Target, a prephenate dehydrogenase/arogenate dehydrogenase family protein from Francisella (possibly a single domain of it): MQKRICIIGGNGEMGQMTQNIFSKFLPEYILTIFDENDWQTPEQKLANQDIVILSVPIYLTTEIIKRTIPYLSKGTILADYTSIKKRTSRLYVS

Starting nanobody (VHH): QVQLVESGGGLVQAGGSLRLSCAASGFTFGIILAHWYRQAPGKEREWVAAILWIIGLAHYADSVKGRFTISRDNAKNTVYLQMNSLKPEDTAVYYCNVEVPTDSYEEETYWGQGTQVTVSS

Predicted structure:
């Protein structure tokens, strides 16, 4: 069963880079791009994801995590890029 | 300056195990994707395994599934390859490789120098 991955902020610079890496090296995943307009109906793209990756500016990370969690299916892994200037990432499970 | 240093190679009898390490340093941003490749004498370099760093999601070539395990230590910027049930056909130089972002938000690929694994029958 193909894993489903959603990238919040996927049209930003880090999001575009992440899409390119998936396309080149990990094409077996089904990618969904979540951008600003998707906050009008977030459940359409956030439900039924296996993994959600946050690709947003670091100062928005906590706010976006809080907005995202209510729409996630149980067991969905939520991960973030903390910033381009830090060598960290965080993993969350809803 | 980005550096990748592989270690853990050596000579082992068939059926044995080895654990390879690849320590990454000298980059400003985090690793996005790490790979192991191998190249036997007279053959083309072959992909072995990959790990998506942010979530630790692993992928394997069919020839190594169930025998090899890729993992990473985020705190040490180190990727590992645990190789079990080794066969003579696993004999090769093993290379690690990482994808990291640049200041211009493009990916760059860095390669290690390789570590020799020799499996005797």
């Amino acid at each position: 069963m193909q894993k489903r991955i959603c990238i919040i902020g996927g049209n930003g610079e880090m999001g575009q880079m992440t899409q390119n890496i998936f396309s080149k090296f990990l094409p077996e995943y089904i990618l969904t791009i979540f951008d600003e307009n998707d906050w009008q109906t977030p459940e359409q793209k956030l439900a039924n994801q296996d993994i959600v990756i946050l690709s947003v500016p670091i100062y928005l990370t906590t706010e976006i995590i809080k907005r995202t969690i209510p729409y996630l299916s149980k067991g969905t892994i939520l991960a973030d890029y903390t910033s381009i200037k830090k060598r960290t990432s965080r993993l969350y499970v809803s | 300056q980005v550096q990748l240093v592989e270690s853990g190679g050596g000579l082992v009898q068939a059926g044995g195990s080895l654990r390879l390490s690849c320590a990454a340093s000298g980059f400003t941003f985090g690793i996005i994707l790490a790979h192991w490749y191998r190249q036997a004498p007279g053959k083309e370099r072959e992909w072995v395994a990959a790990i998506l760093w942010i979530i630790g999601l692993a992928h394997y070539a069919d020839s190594v599934k169930g025998r090899f395990t890729i993992s990473r230590d985020n705190a040490k910027n180190t990727v590992y390859l645990q190789m079990n049930s080794l066969k003579p056909e696993d004999t090769a130089v093993y290379y690690c490789n990482v994808e990291v972002p640049t200041d211009s938000y493009e990916e760059e690929t860095y390669w290690g120098q390789g570590t020799q694994v020799t499996v005797s029958s």

The site was largely hydrophobic. The nanobody's CDR1 and CDR3 lay against a helical stretch of the target carrying M14, M17, I21 and F25, while CDR2 reached target F22 and the strand residues I51, I53 and A79. Numbering is sequential along each chain and follows no antibody scheme. All structures and binding effects here were computed, so however reasonable they look, none is a measurement. Each variant was compared with its parent, the best design up to that point.

The first variant combined F29D in CDR1 with E99L in CDR3. The phenylalanine had rested against target K85, and the glutamate against target F25. Predicted affinity was essentially unchanged, and the parent was kept. The variant could not be placed reliably, so there was no evidence that the aspartate paired with the lysine.

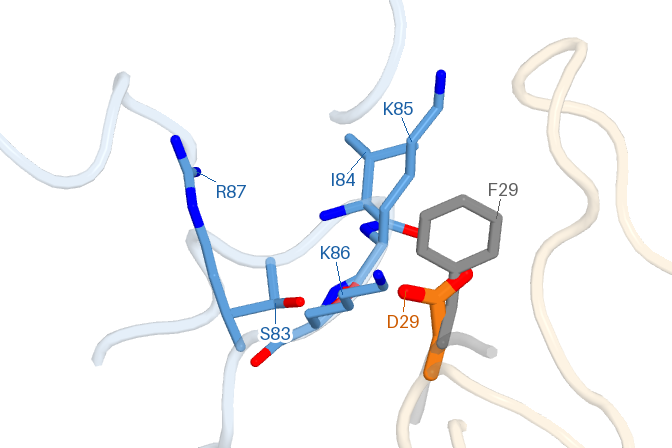
F29D near target I84, K85 and K86, with the old side chain gray, the new one orange and target residues blue. The close-ups each come from a single predicted structure, whose polar contacts are dashed; the text goes by what most predictions agree on, which may be fewer bonds.

Next, E99L, at the position beside target F25, was paired with G26F, at a CDR1 glycine with no lasting target contact. The pair was predicted to be harmless but no help, and was dropped. The binding geometry was uncertain, leaving it unclear whether either hydrophobic side chain reached the target.

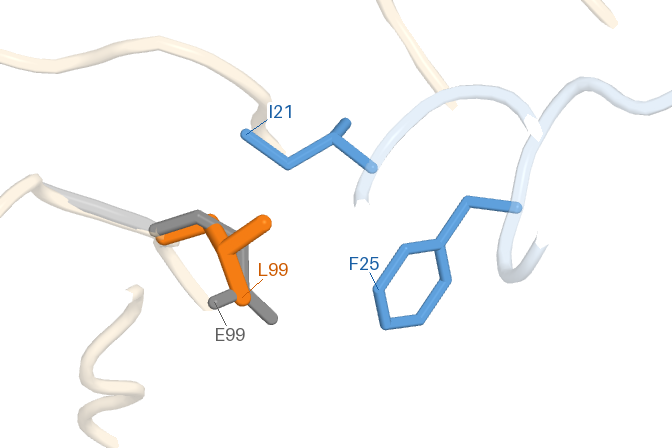
E99L beside target I21 and F25.

L52K and I55K put lysines into CDR2, where the leucine had touched target F22 and the isoleucine target I51 and L91. By the model, this variant was less likely to bind. No dependable pose emerged, but burying charges against such nonpolar residues would probably carry a desolvation cost.

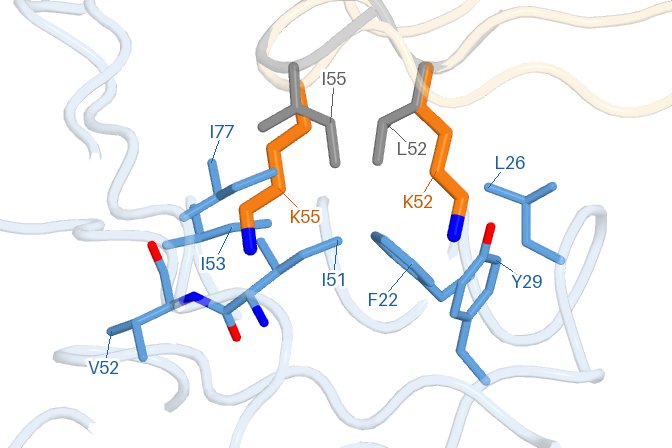
L52K and I55K laid onto the parent's pose, near target F22, L26 and I51.

F29I, L33I and Y105F came together. In the parent, these positions had met target K85, target I21 and F25, and target E13 and M14, respectively. Predicted affinity stayed about level, and the parent remained. Binder I33 and F105 kept the old contacts, while I29 only grazed target I84. The tyrosine's ring may therefore have mattered more than its hydroxyl.

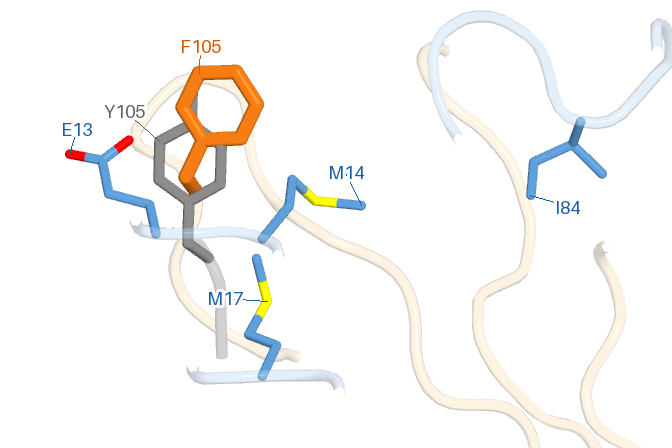
Y105F with target E13, M14 and M17.

Another variant carried F27W, L33A and L52P. Binder F27 had no consistent partner, L33 had leaned on target I21 and F25, and L52 on target F22. The set was expected to hurt. Its structure was too uncertain to read, though alanine removes packing surface and proline could have distorted CDR2.

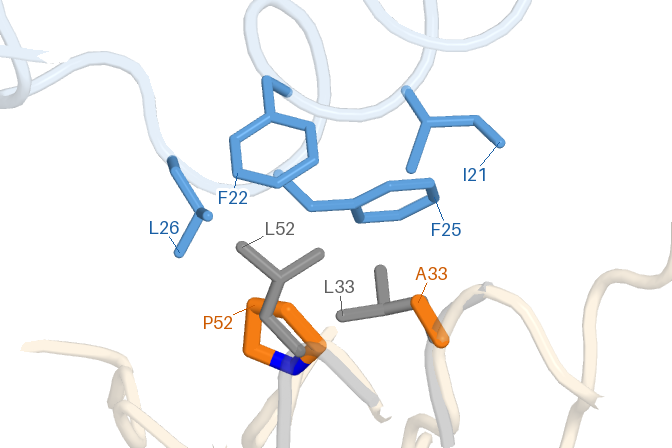
L33A and L52P with target I21, F22, F25 and L26.

I54L changed a single CDR2 residue, which had sat against target I53, A79, Y81 and S89. Predicted affinity increased greatly, and this variant became the parent. The leucine kept target I53, A79 and Y81, and its neighbours gained contacts: binder I55 with target I53, and binder L57 with target I5 and F22. Leucine is the same size as isoleucine but branches farther from the backbone, which probably let the whole loop settle more closely onto the hydrophobic surface.

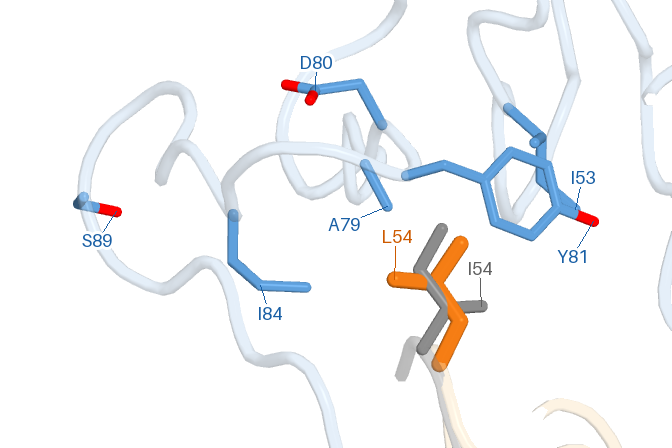
I54L among target I53, A79, Y81 and S89.

G56A and L57R followed in the same loop. The glycine had made no stable contact, whereas the leucine had nestled among target I5, F22, Y29 and I51. Together they were predicted to diminish binding. The alanine found no partner, and the arginine lay on target F25 and L26 and hydrogen-bonded to target Y29. The nanobody shifted, taking its H35 and W47 off target F25, and the new contacts apparently did not repay the lost packing.

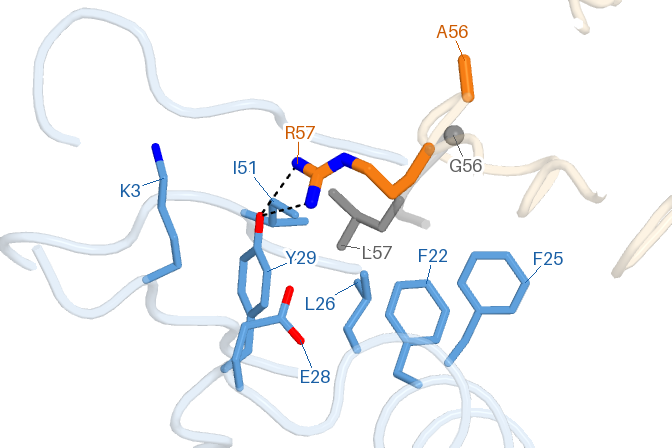
L57R and G56A near target F22, F25, L26 and Y29.

G56V, Y105L and E107D altered that same glycine and two CDR3 residues, the tyrosine on target E13 and M14 and the glutamate on target M17. Predicted affinity decreased sharply. With no trustworthy pose, the cause stayed open: valine may have strained the CDR2 turn, or the smaller CDR3 side chains may have covered the helix poorly.

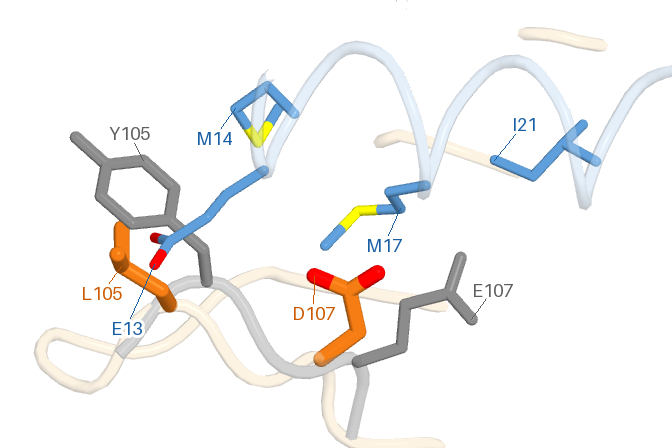
Y105L and E107D laid onto the parent's pose, by target E13, M14 and M17.

L57R was then tried alone, replacing the leucine that touched target I5, F22, Y29 and I51. It was predicted to be harmful. The arginine met target F25 and hydrogen-bonded to target Y29, but the binder moved, its L33 leaving target I21 and its H35 and W47 leaving target F25. This suggested that arginine was enough to explain the earlier loss alongside G56A.

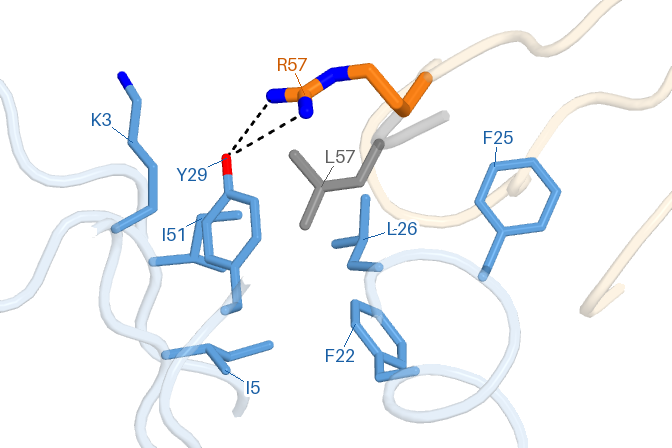
L57R among target I5, F22, F25, Y29 and I51.

L52I, G56I and Y105N were made together. Binder L52 had contacted target I21, F22 and L26, G56 had no regular partner, and Y105 had covered target E13 and M14. The model rated this variant much less likely to bind and gave it no clear orientation. Added branching near the CDR2 backbone and loss of the aromatic ring were both plausible causes.

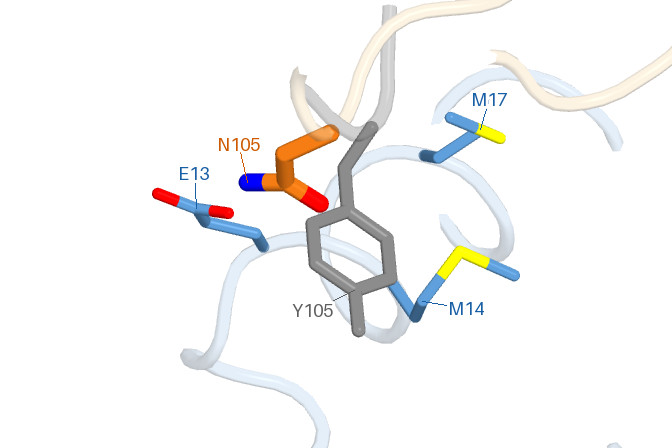
Y105N laid onto the parent's pose, with target E13, M14 and M17.

L57R was next combined with T109E. The leucine had occupied the patch around target F22 and I51, while the CDR3 threonine had no persistent contact. The pair was expected to hurt badly. In a shifted pose, the arginine touched target L26 and formed a salt bridge with target E28, and binder H35 and W47 again lost target F25. T109E seemed to deepen the loss seen with L57R alone, but the glutamate had no steady contact that would explain why.

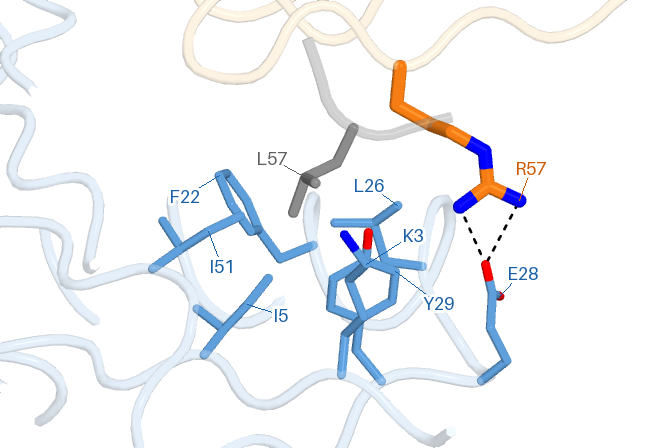
L57R with target L26, E28 and Y29.

I32P and L54I replaced a CDR1 isoleucine lying on target M17 and the leucine lying on target I53, A79 and Y81. A large decrease in predicted affinity followed, with no reliable structure. Undoing I54L probably accounted for much of it, and the proline's share could not be separated.

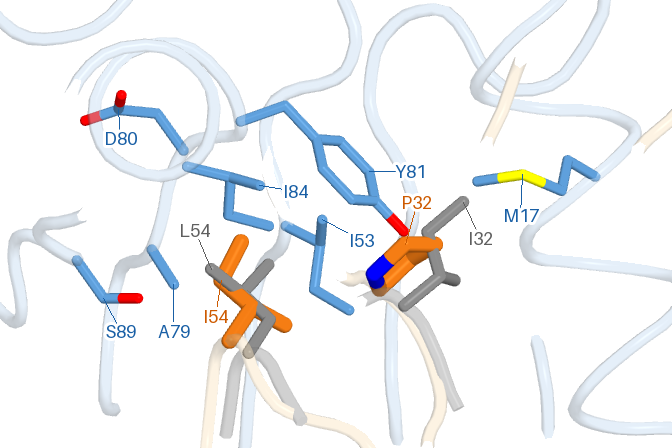
L54I and I32P with target M17, I53, A79 and Y81.

G56I, L57Q and A58N rewrote consecutive CDR2 residues: the unengaged glycine, the leucine in the hydrophobic patch, and an alanine whose backbone hydrogen-bonded to target Y29. They were predicted to diminish binding severely. The new contacts could not be established. Every variant with valine or isoleucine at binder position 56 had fared very poorly, hinting at a turn intolerant of beta-branching, though each had other replacements too.

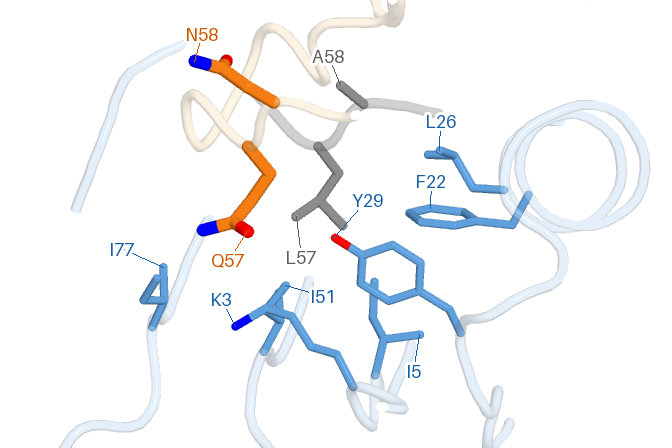
L57Q and A58N near target I5, F22, Y29 and I51.

L57R was also paired with E99T, changing the leucine on target I5, F22, Y29 and I51 and a glutamate that only brushed target F25. Predicted affinity decreased. The binder repositioned, with its T99 and I32 on target I21. Its arginine lay against target I51 and close to target K3, where the like charges probably repelled.

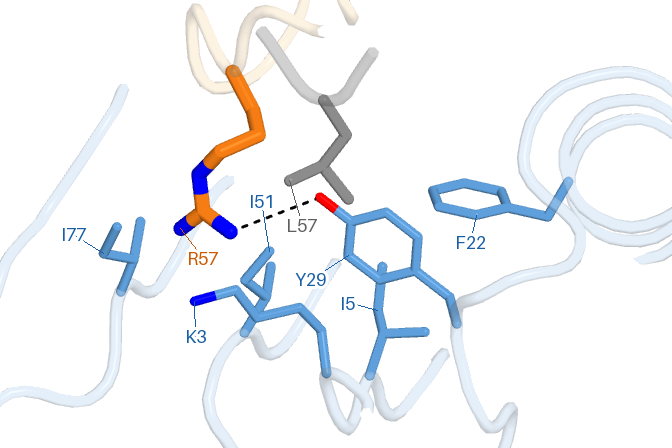
L57R beside target K3, Y29 and I51.

The next variant took the same two replacements, L57R and E99T, and added I32L, at the isoleucine that had touched target M17. This combination was predicted to boost binding, and all three were carried forward. In a shifted pose, binder L32 met target I21, R57 lay on target F25 and hydrogen-bonded to target Y29, and T99 had no stable partner. Binder L54 and I55 gained target F22, and L52 gained target F25.

Only I32L separated this variant from the previous one, so it made the difference in this background. Contact with target I21 did not explain that, since isoleucine had reached it too. Leucine's shape may have favored a seating that accommodated the arginine.

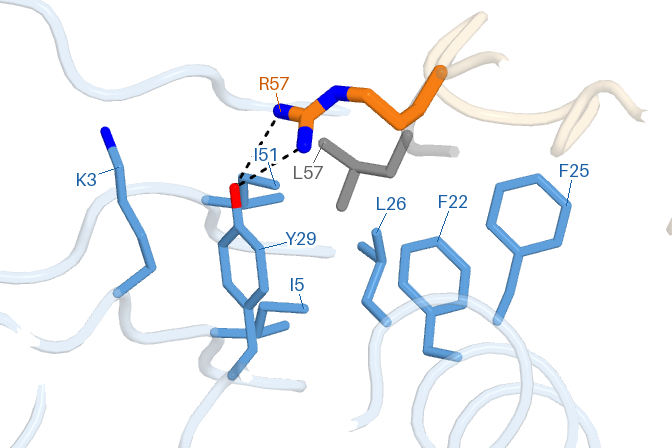
L57R with target F22, F25 and Y29.

A50F enlarged a CDR2 alanine that had sat against target F25. It was predicted to be very harmful, and alanine stayed. The new ring still touched target F25, but binder R57 lost that residue, L54 lost target F22, and I55 lost target L91. The extra bulk probably wedged CDR2 away from the surface.

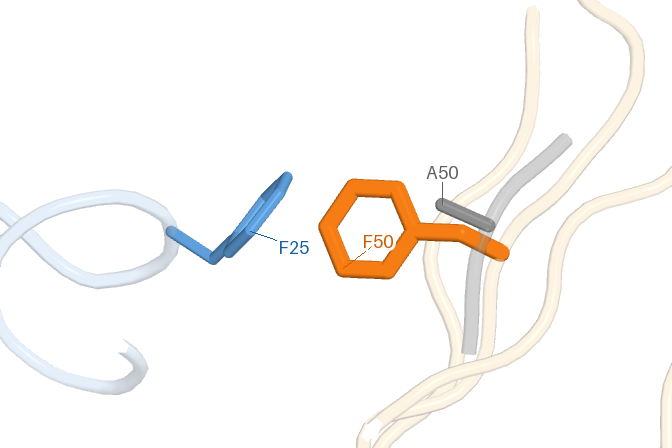
A50F against target F25.

L33M and P101A changed the CDR1 leucine on target F25 and the CDR3 proline on target M17. By the model, the variant was more likely to bind, and both replacements were kept. The methionine lay on target I21, and the alanine only skimmed target M17. The pose moved, bringing binder F29 onto target Y81 and K85 and binder W53 onto target I84, while CDR2 gave up target I51, S89 and L91. The new aromatic packing may have outweighed those losses, but neither replacement was tested alone.

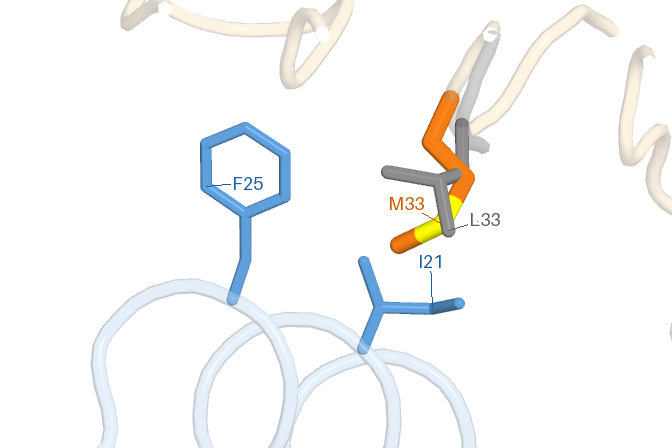
L33M with target I21 and F25.

That variant was the best overall, carrying I32L, L33M, I54L, L57R, E99T and P101A, with a predicted affinity far above that of the starting nanobody.

Final design: QVQLVESGGGLVQAGGSLRLSCAASGFTFGILMAHWYRQAPGKEREWVAAILWLIGRAHYADSVKGRFTISRDNAKNTVYLQMNSLKPEDTAVYYCNVTVATDSYEEETYWGQGTQVTVSS

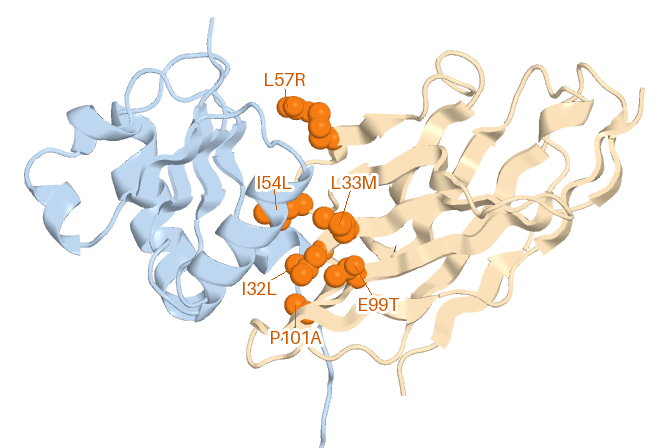
The whole final complex, with the target pale blue, the binder pale orange and side chains that differ from the start as orange spheres.

Overall, the predictions favored a closely fitted hydrophobic CDR2. The clearest preference was for leucine over isoleucine at binder position 54, which ended among target F22, I53, A79, Y81 and I84. Around it they favored nonpolar residues at 52 and 55 against target F22, and a small alanine at 50 against target F25. Binder L32 and M33 covered target I21, and an aromatic ring at 105 covered target E13 and M14. Binder F27, F29 and W53 packed along the target stretch from Y81 to K86, supported by a salt bridge from binder D103 to target K85 and a hydrogen bond from binder N74 to the backbone of target S83, though neither polar contact was tested by replacement.

The predictions disfavored bulk at binder position 50, and accepted arginine at 57 only in the company of L32 and T99. Less certainly, because these replacements came in groups, they argued against lysine at 52 and 55, proline at 32 or 52, beta-branched residues at 56, and losing the ring at 105.